# Antibody variants against the strands and loops of ThiS

A phenylalanine on a strand of ThiS, a thiamine biosynthesis protein from Alcaligenaceae, presents its ring to an antibody Fv. The site around it includes more aromatic rings, a glutamate and stretches of accessible loop backbone. Every structure and binding effect described here is predicted by computation rather than measured.

Target sequence: MSTLHISVNGTEHNIASGTTLAQLIAHLQSTAGQADDPAAVATAVNEVFIPRPKRGDTVLSEGDQVFTFSPITGG

Starting design: VH: QVQLVQSGAEVKKPGASVKVSCKASGYTFTDHWTHWVRQAPGQGLEWMGYIDPENGYTKYNEKFKGKATMTSDTSASTAYMELSSLRSDDTAVYYCARYPDTDTPTLGYWGQGTTVTVSS VL: DIVMTQSPSTLSASVGDRVTITCKASQSIDDHLAWYQQKPGKAPKLLISDADTLQSGVPSRFSGSGSGTEFTLTISSLQPDDFATYFCQQALRLSGTFGQGTKLEIK

Predicted starting complex, target first:
């Protein structure tokens, strides 16, 4: 029932309360038909870089601005 | 393989404007932000801002708001930075740059720099 | 705004010396610190990311350490190619603030 309104790259998204950045990234990759590869993207929340190991501990809040940028190479 | 090739040196009079280009190759231009960095003669590096060419979002260092305008042309894989109302203290080398392919927001790829000289 | 302060501003050293350059952040940036090398007339070159991670192709004589607010760049045995200006940069905020630079000169 609880829904948050956040932005991802300037586009509004509605997500469940308690969603972590890790869960958001996995959802976005799945929705885009991409492989579930969290290393393929770098992320920031409110202009603060969030490294991959910390995404699971980053709980999103109402009004958060999420940026996904530069594919992280894997070869 | 990743390359950023900037337009050539410019000599301008005060009050003019200049548009510096940064042509990207070796990667998908719209997947990566393009940053701009200034270096005045004999000085350090100043971050000016970035553009996300996927959607046109820009973020500027407050110091350069109203002075710099960042744009891109995705069909040409080229980022632009325009400086308006030039003054002698706008004399500097201007770099475009991009994050590396690693999981870190640092500047791993750099253009060769464009010298802009503003002389009265 | 995160202010990055480097010391010393200028460092004179000889080939073979061990040199250390210090960078201080005005607030904690965890390990999100980069080091760059710049030679006259050239663009900066990224040497180290995440305080201690050498970039591909960077000689192993370069090393970085630190976390929080204090960071160091060390060159274990200075070579002629290493005389340059070195910059640190915070990589916590996407605005990427730079230190003022340290010029490493031949003694």
């Amino acid at each position: 029932m609880s829904t948050l309104h956040i932005s991802v790259n300037g586009t509004e998204h509605n997500i469940a309360s308690g969603t972590t950045l890790a869960q958001l990234i996995a959802h976005l990759q799945s929705t885009a038909g991409q492989a579930d590869d969290p290393a393929a993207v770098a992320t920031a929340v409110n202009e603060v870089f969030i490294p991959r190991p910390k995404r699971g501990d980053t709980v999103l809040s109402e009004g958060d601005q999420v940026f996904t940028f530069s594919p992280i190479t894997g070869g | 393989q990743v390359q950023l090739v900037q337009s050539g040196a410019e000599v301008k009079k005060p009050g003019a404007s200049v548009k510096v280009s940064c042509k990207a190759s070796g990667y998908t231009f719209t997947d990566h932000w393009t940053h701009w960095v200034r270096q005045a003669p004999g000085q350090g590096l100043e971050w000016m801002g970035y553009i996300d060419p996927e959607n046109g979002y820009t973020k500027y260092n407050e110091k350069f708001k109203g002075k710099a305008t960042m744009t891109s042309d995705t069909s040409a894989s080229t980022a632009y930075m325009e400086l308006s109302s030039l003054r002698s203290d706008d004399t500097a080398v201007y770099y475009c740059a991009r994050y590396p392919d690693t999981d870190t927001p640092t500047l791993g790829y750099w253009g060769q720099g464009t010298t802009v000289t503003v002389s009265s | 705004d995160i202010v990055m302060t480097q010391s010393p501003s200028t460092l004179s050293a000889s080939v073979g010396d061990r040199v250390t350059i210090t960078c201080k952040a005005s607030q904690s940036i965890d390990d999100h610190l980069a080091w760059y090398q710049q030679k006259p007339g050239k663009a900066p070159k990224l040497l180290i990311s995440d305080a201690d991670t050498l970039q591909s192709g960077v000689p192993s004589r370069f090393s970085g350490s630190g976390s929080g607010t204090e960071f160091t760049l060390t060159i274990s045995s200075l070579q002629p190619d290493d005389f340059a200006t070195y910059f640190c940069q915070q990589a916590l905020r996407l605005s990427g603030t730079f230190g003022q630079g340290t010029k490493l000169e031949i003694k």

Numbering is sequential along each chain. Antibody residues are labelled heavy or light, and all others belong to the target.

The phenylalanine is F69, and at the start it meets heavy W33, heavy Y99, heavy P105 and light L94. Heavy W33 also lies against F67, while light H32 covers F49 and P51. Light L92 and light L94 form backbone hydrogen bonds with F49 and E47, respectively.

## Heavy D31->L and heavy W33->L

With heavy D31->L and heavy W33->L, the candidate is predicted to bind more weakly than the starting design. In the original CDR-H1, heavy D31 only grazes S70, whereas heavy W33 rests on F67 and F69. The variant has no reliable pose, so its contacts are unknown. Leucine may be too small to substitute for the indole, though the replacements are not tested separately.

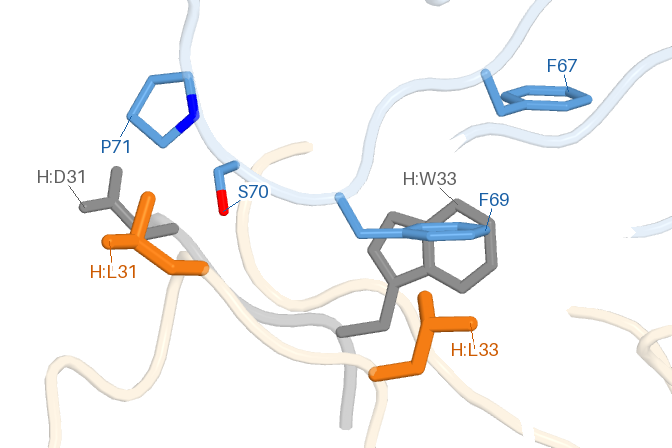
Heavy D31->L and heavy W33->L near F67, F69, S70 and P71, with old side chains gray, new ones orange and target residues blue. Throughout, dashed lines are the polar contacts of just the one model drawn; the discussion ignores those that don't recur across predictions.

## Heavy T104->G and light G96->A

Heavy T104->G with light G96->A outperforms the starting design in silico, and both are carried forward. Heavy T104 in CDR-H3 has no lasting target contact, and the glycine just brushes F49. Light position 96 makes no consistent contact in either form.

Elsewhere, heavy D103 settles against F49, and E47 gains a hydrogen bond from heavy Y50 while losing its salt bridge to heavy K59. The benefit may come indirectly through loop shape, and neither replacement can be credited alone.

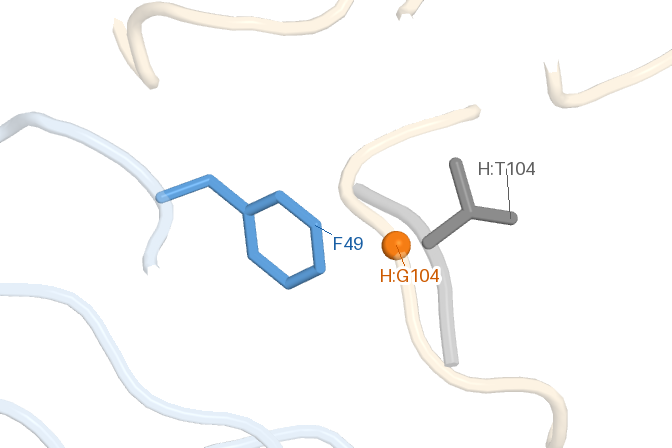
Heavy T104->G beside target F49.

## Heavy P105->Y and light H32->V

Combining heavy P105->Y and light H32->V greatly reduces predicted binding relative to the best design so far. The proline contacts F49, while the tyrosine also reaches A44, E47, V48 and F69 and hydrogen-bonds to the E47 backbone. Light V32 keeps the histidine's contact with F49 but misses P51.

The pose moves, separating light L94 from A44 and breaking the bond between heavy Y50 and E47. The tyrosine may win its contacts by displacing its neighbours, though the valine could share the cost.

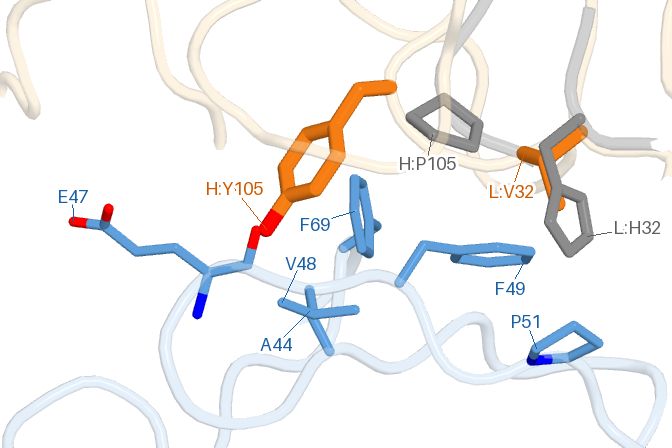
Heavy P105->Y and light H32->V with target A44, E47, V48, F49, P51 and F69.

## Heavy D103->G

The heavy D103->G candidate is predicted to bind more tightly and becomes the best design so far. The aspartate lies against F49, whereas glycine only skims A42 and F49. Removing a carboxylate from beside an aromatic ring plausibly spares the cost of stripping water from a charge, which could outweigh the lost packing.

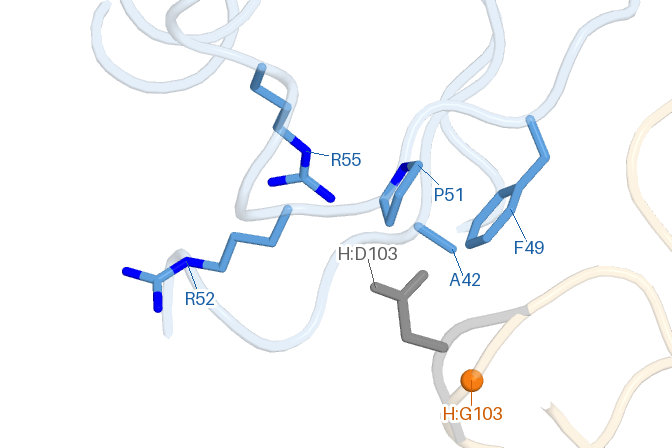
Heavy D103->G with target A42, F49, P51, R52 and R55.

## Heavy D52->N and heavy T102->G

With heavy D52->N and heavy T102->G, predicted binding is improved, and both join the best design so far. Heavy position 52 loses its charge but has no stable target contact before or after. Heavy T102 also lacks one, but heavy G102 forms a main-chain hydrogen bond with the backbone of S70, and heavy H32 now leans on S70 too.

Glycine allows backbone angles that threonine disfavors, which may let CDR-H3 reach this target loop. A contribution from the asparagine cannot be excluded.

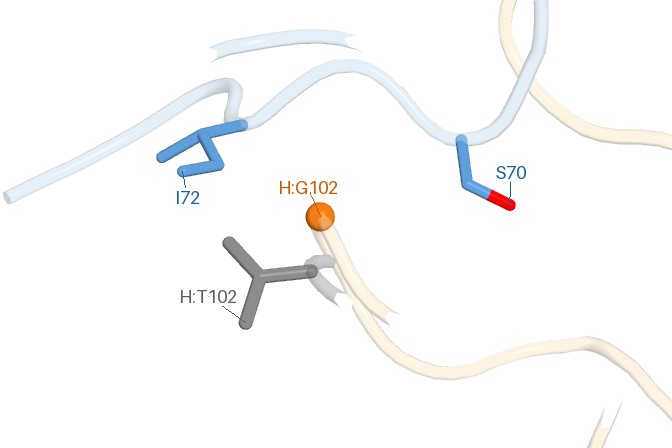
Heavy T102->G near target S70 and I72.

## Light H32->R

Light H32->R underperforms the best design so far by a wide margin in silico. Histidine spans F49 and P51, but arginine retains only F49. Heavy H32 also leaves P71, and heavy G102 loses its bond to S70. A compact ring seems to suit this phenylalanine and proline surface better than a long, charged chain.

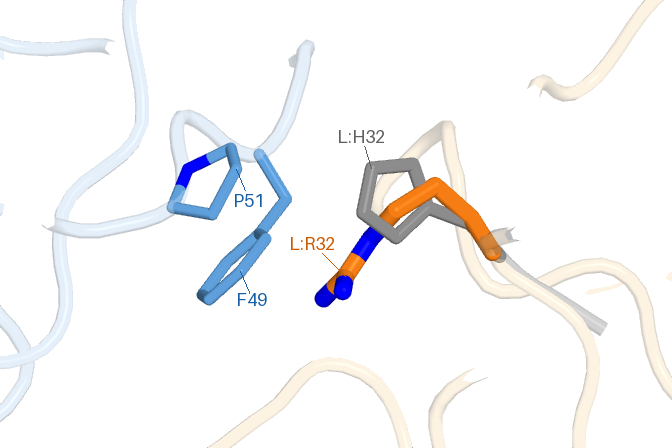
Light H32->R beside target F49 and P51.

## Light D30->F and light A91->Y

A candidate carrying light D30->F and light A91->Y is predicted to bind far worse. The salt bridge from light D30 to K54 disappears, and the phenylalanine finds no regular partner. Light Y91 presses on F49, which alanine scarcely reaches, but heavy H32 and heavy G102 lose their hold on S70. The missing charge pair, crowding by the tyrosine, or both could be responsible.

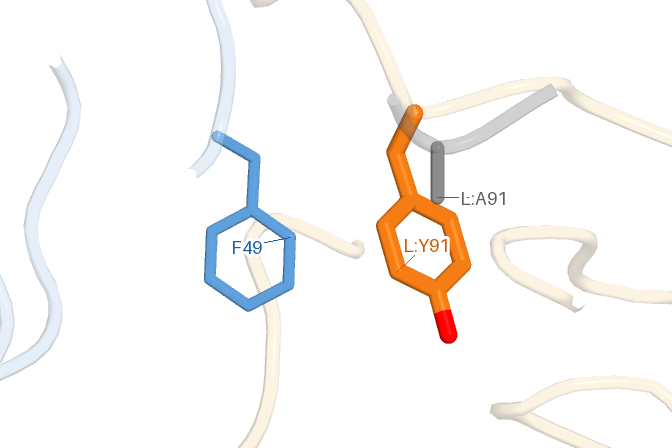
Light A91->Y beside target F49.

## Heavy Y50->G and heavy P105->S

After heavy Y50->G and heavy P105->S, predicted binding is sharply reduced. Glycine cannot supply the tyrosine's hydrogen bond to E47, although serine still meets F49 as proline does. The antibody shifts, light H32 comes off F49, and the heavy G102 bond to S70 is lost. Removing a large ring and loosening CDR-H3 may each unsettle the fit.

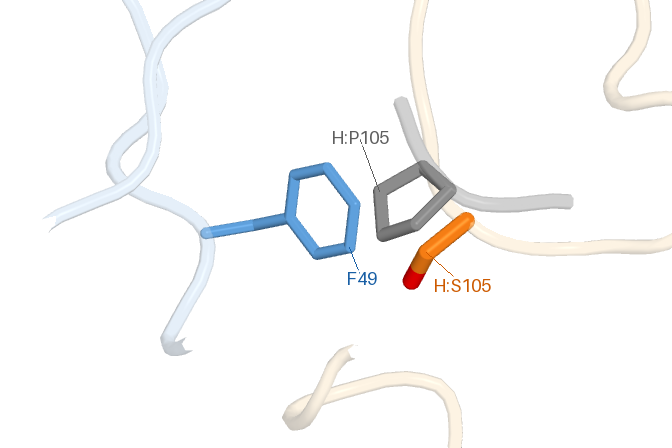
Heavy P105->S next to target F49.

## Heavy P105->R

With heavy P105->R alone, the antibody is predicted to bind much more weakly. Proline sits against F49, while the arginine variant cannot be placed with confidence. Since the tyrosine and serine candidates also fall behind, a reasonable inference is that this position favors a small, rigid, nonpolar residue.

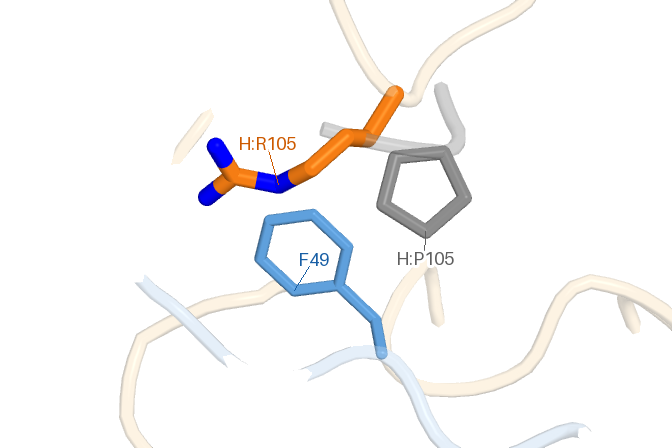
Heavy P105->R with target F49.

## Heavy W33->F and light H32->L

The pairing of heavy W33->F and light H32->L underperforms the best design so far in silico. Heavy F33 keeps F69 but gives up F67, and light L32 keeps F49 but gives up P51. Each original ring bridges neighbouring target side chains, so shape and reach appear to matter beyond hydrophobicity.

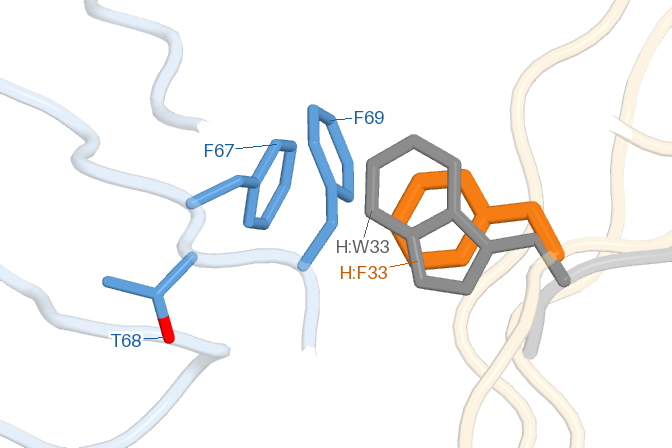
Heavy W33->F with target F67, T68 and F69.

## Light L94->H

Light L94->H leaves predicted binding greatly reduced. This CDR-L3 leucine nestles among A44, E47 and F69 while its backbone pairs with that of E47. No trustworthy pose emerges for the variant. Histidine could in principle make the same backbone bond, so the likelier difficulty is a flat, polar ring in a largely nonpolar recess.

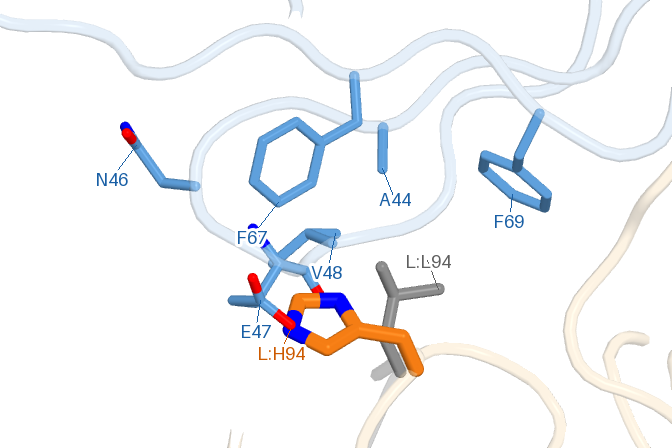
Light L94->H, laid onto the earlier design's pose, with target A44, N46, E47, V48, F67 and F69.

## Heavy W33->F

On its own, heavy W33->F gives a candidate predicted to bind far worse than the best design so far. The smaller ring again holds F69 without F67. This time the pose shifts, parting heavy H32 from P71 and breaking the heavy G102 bond to S70, which suggests that the indole helps seat the heavy chain. The contacts do not explain why the penalty is milder alongside light H32->L.

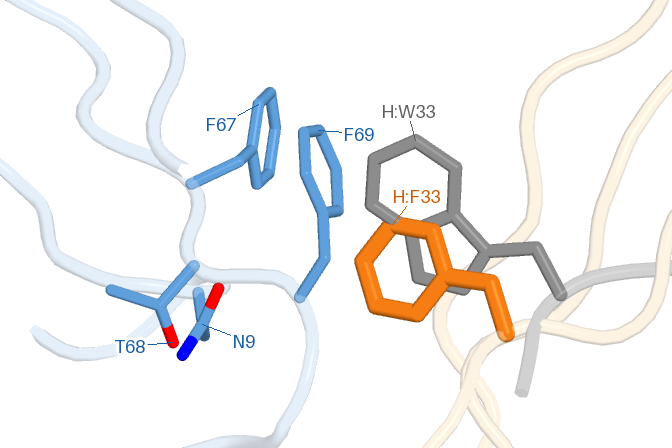
Heavy W33->F near target N9, F67, T68 and F69.

## Heavy Y50->E

Heavy Y50->E severely underperforms in silico. The tyrosine's hydrogen bond to E47 gives way to a glancing contact between glutamate and F69. Heavy K59 regains its salt bridge with E47, but heavy H32 loses P71 and heavy G102 loses its bond to S70. Like glycine earlier, glutamate offers E47 no side-chain donor, and it may add charge repulsion.

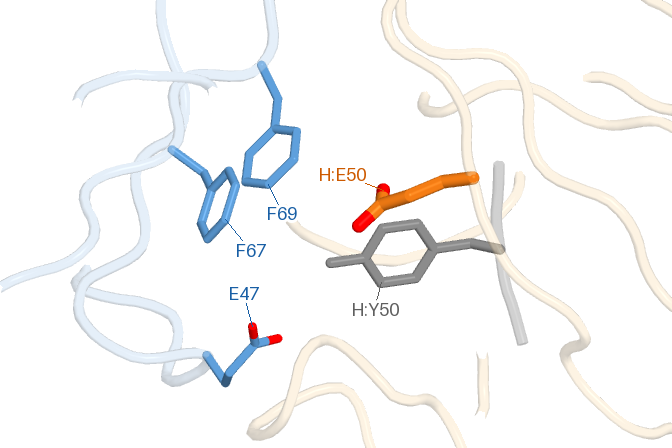
Heavy Y50->E with target E47, F67 and F69.

## Heavy W33->F and heavy G104->V

When heavy W33->F accompanies heavy G104->V, the candidate is predicted to bind much more weakly. Here phenylalanine retains both F67 and F69, while valine lacks even the glycine's faint contact with F49. CDR-H2 gains contacts with N9, G10 and T11, but the heavy G102 bond to S70 is gone. A branched residue may restrict CDR-H3, although heavy W33->F alone already carries a large penalty.

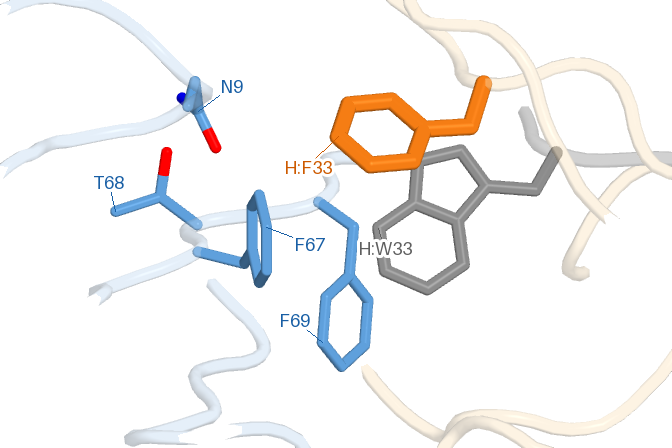
Heavy W33->F alongside target N9, F67, T68 and F69.

## Heavy H32->Y and heavy G103->E

For heavy H32->Y with heavy G103->E, predicted binding is strongly reduced. Histidine lies along S70 and P71, whereas tyrosine keeps only P71. Heavy G103 grazes A42, F69 and S70, and glutamate makes similarly faint contact with A42, F49 and F69. The neighbouring heavy G102 loses its bond to S70. Returning an acid to this nonpolar patch may be costly, but its effect cannot be separated from the tyrosine's.

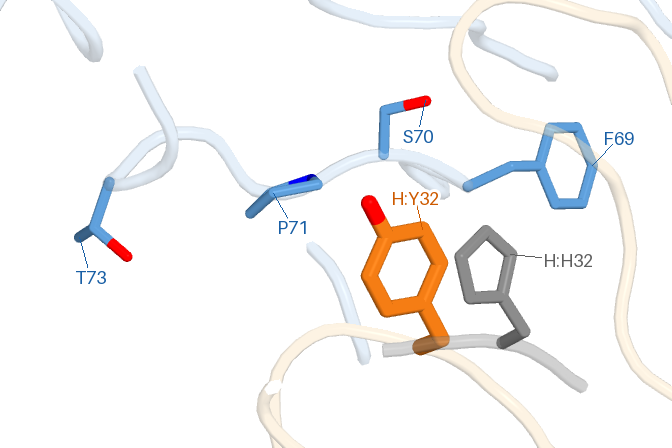
Heavy H32->Y with target F69, S70, P71 and T73.

## The resulting design

The best design overall carries heavy D52->N, heavy T102->G, heavy D103->G, heavy T104->G and light G96->A. It is predicted to bind far better than the starting design, and its interface is modelled with confidence.

Final design: VH: QVQLVQSGAEVKKPGASVKVSCKASGYTFTDHWTHWVRQAPGQGLEWMGYINPENGYTKYNEKFKGKATMTSDTSASTAYMELSSLRSDDTAVYYCARYPDGGGPTLGYWGQGTTVTVSS VL: DIVMTQSPSTLSASVGDRVTITCKASQSIDDHLAWYQQKPGKAPKLLISDADTLQSGVPSRFSGSGSGTEFTLTISSLQPDDFATYFCQQALRLSATFGQGTKLEIK

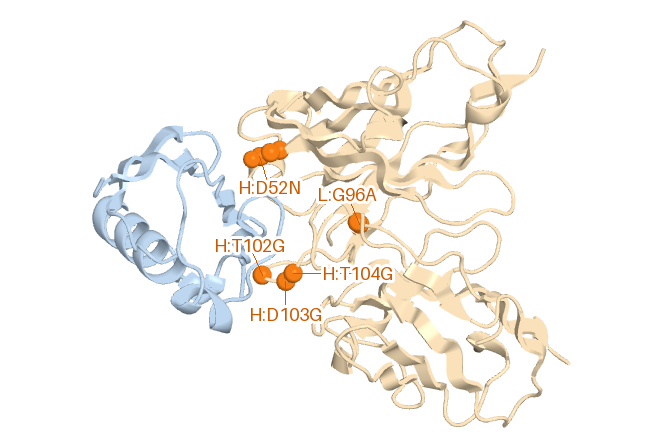
The whole final complex, with the target pale blue, the binder pale orange and side chains that differ from the start as orange spheres.

## What ThiS wants from a binder

The predictions favor closely fitted side chains over the target's aromatic surface: a broad tryptophan at heavy 33 across F67 and F69, a leucine at light 94 among A44, E47 and F69, a proline at heavy 105 against F49, and a histidine at light 32 spanning F49 and P51. Heavy Y57, heavy Y99 and light L92 add packing, though no candidate varies them.

Among polar contacts, they favor a tyrosine donor at heavy 50 for E47 and backbone pairing from CDR-L3 to E47 and F49. An acid at light 30 for K54 and a histidine at heavy 32 along S70 and P71 also look useful, on the evidence of paired replacements only. In CDR-H3, the preferred design has glycines at heavy 102 to 104, with the heavy G102 backbone bonded to S70.

The predictions argue against acids at heavy 50 or heavy 103, a smaller side chain at heavy 33, bulk at heavy 105, arginine at light 32 and a polar ring at light 94. Extra local contacts tend not to pay when they come with the loss of established hydrogen bonds elsewhere.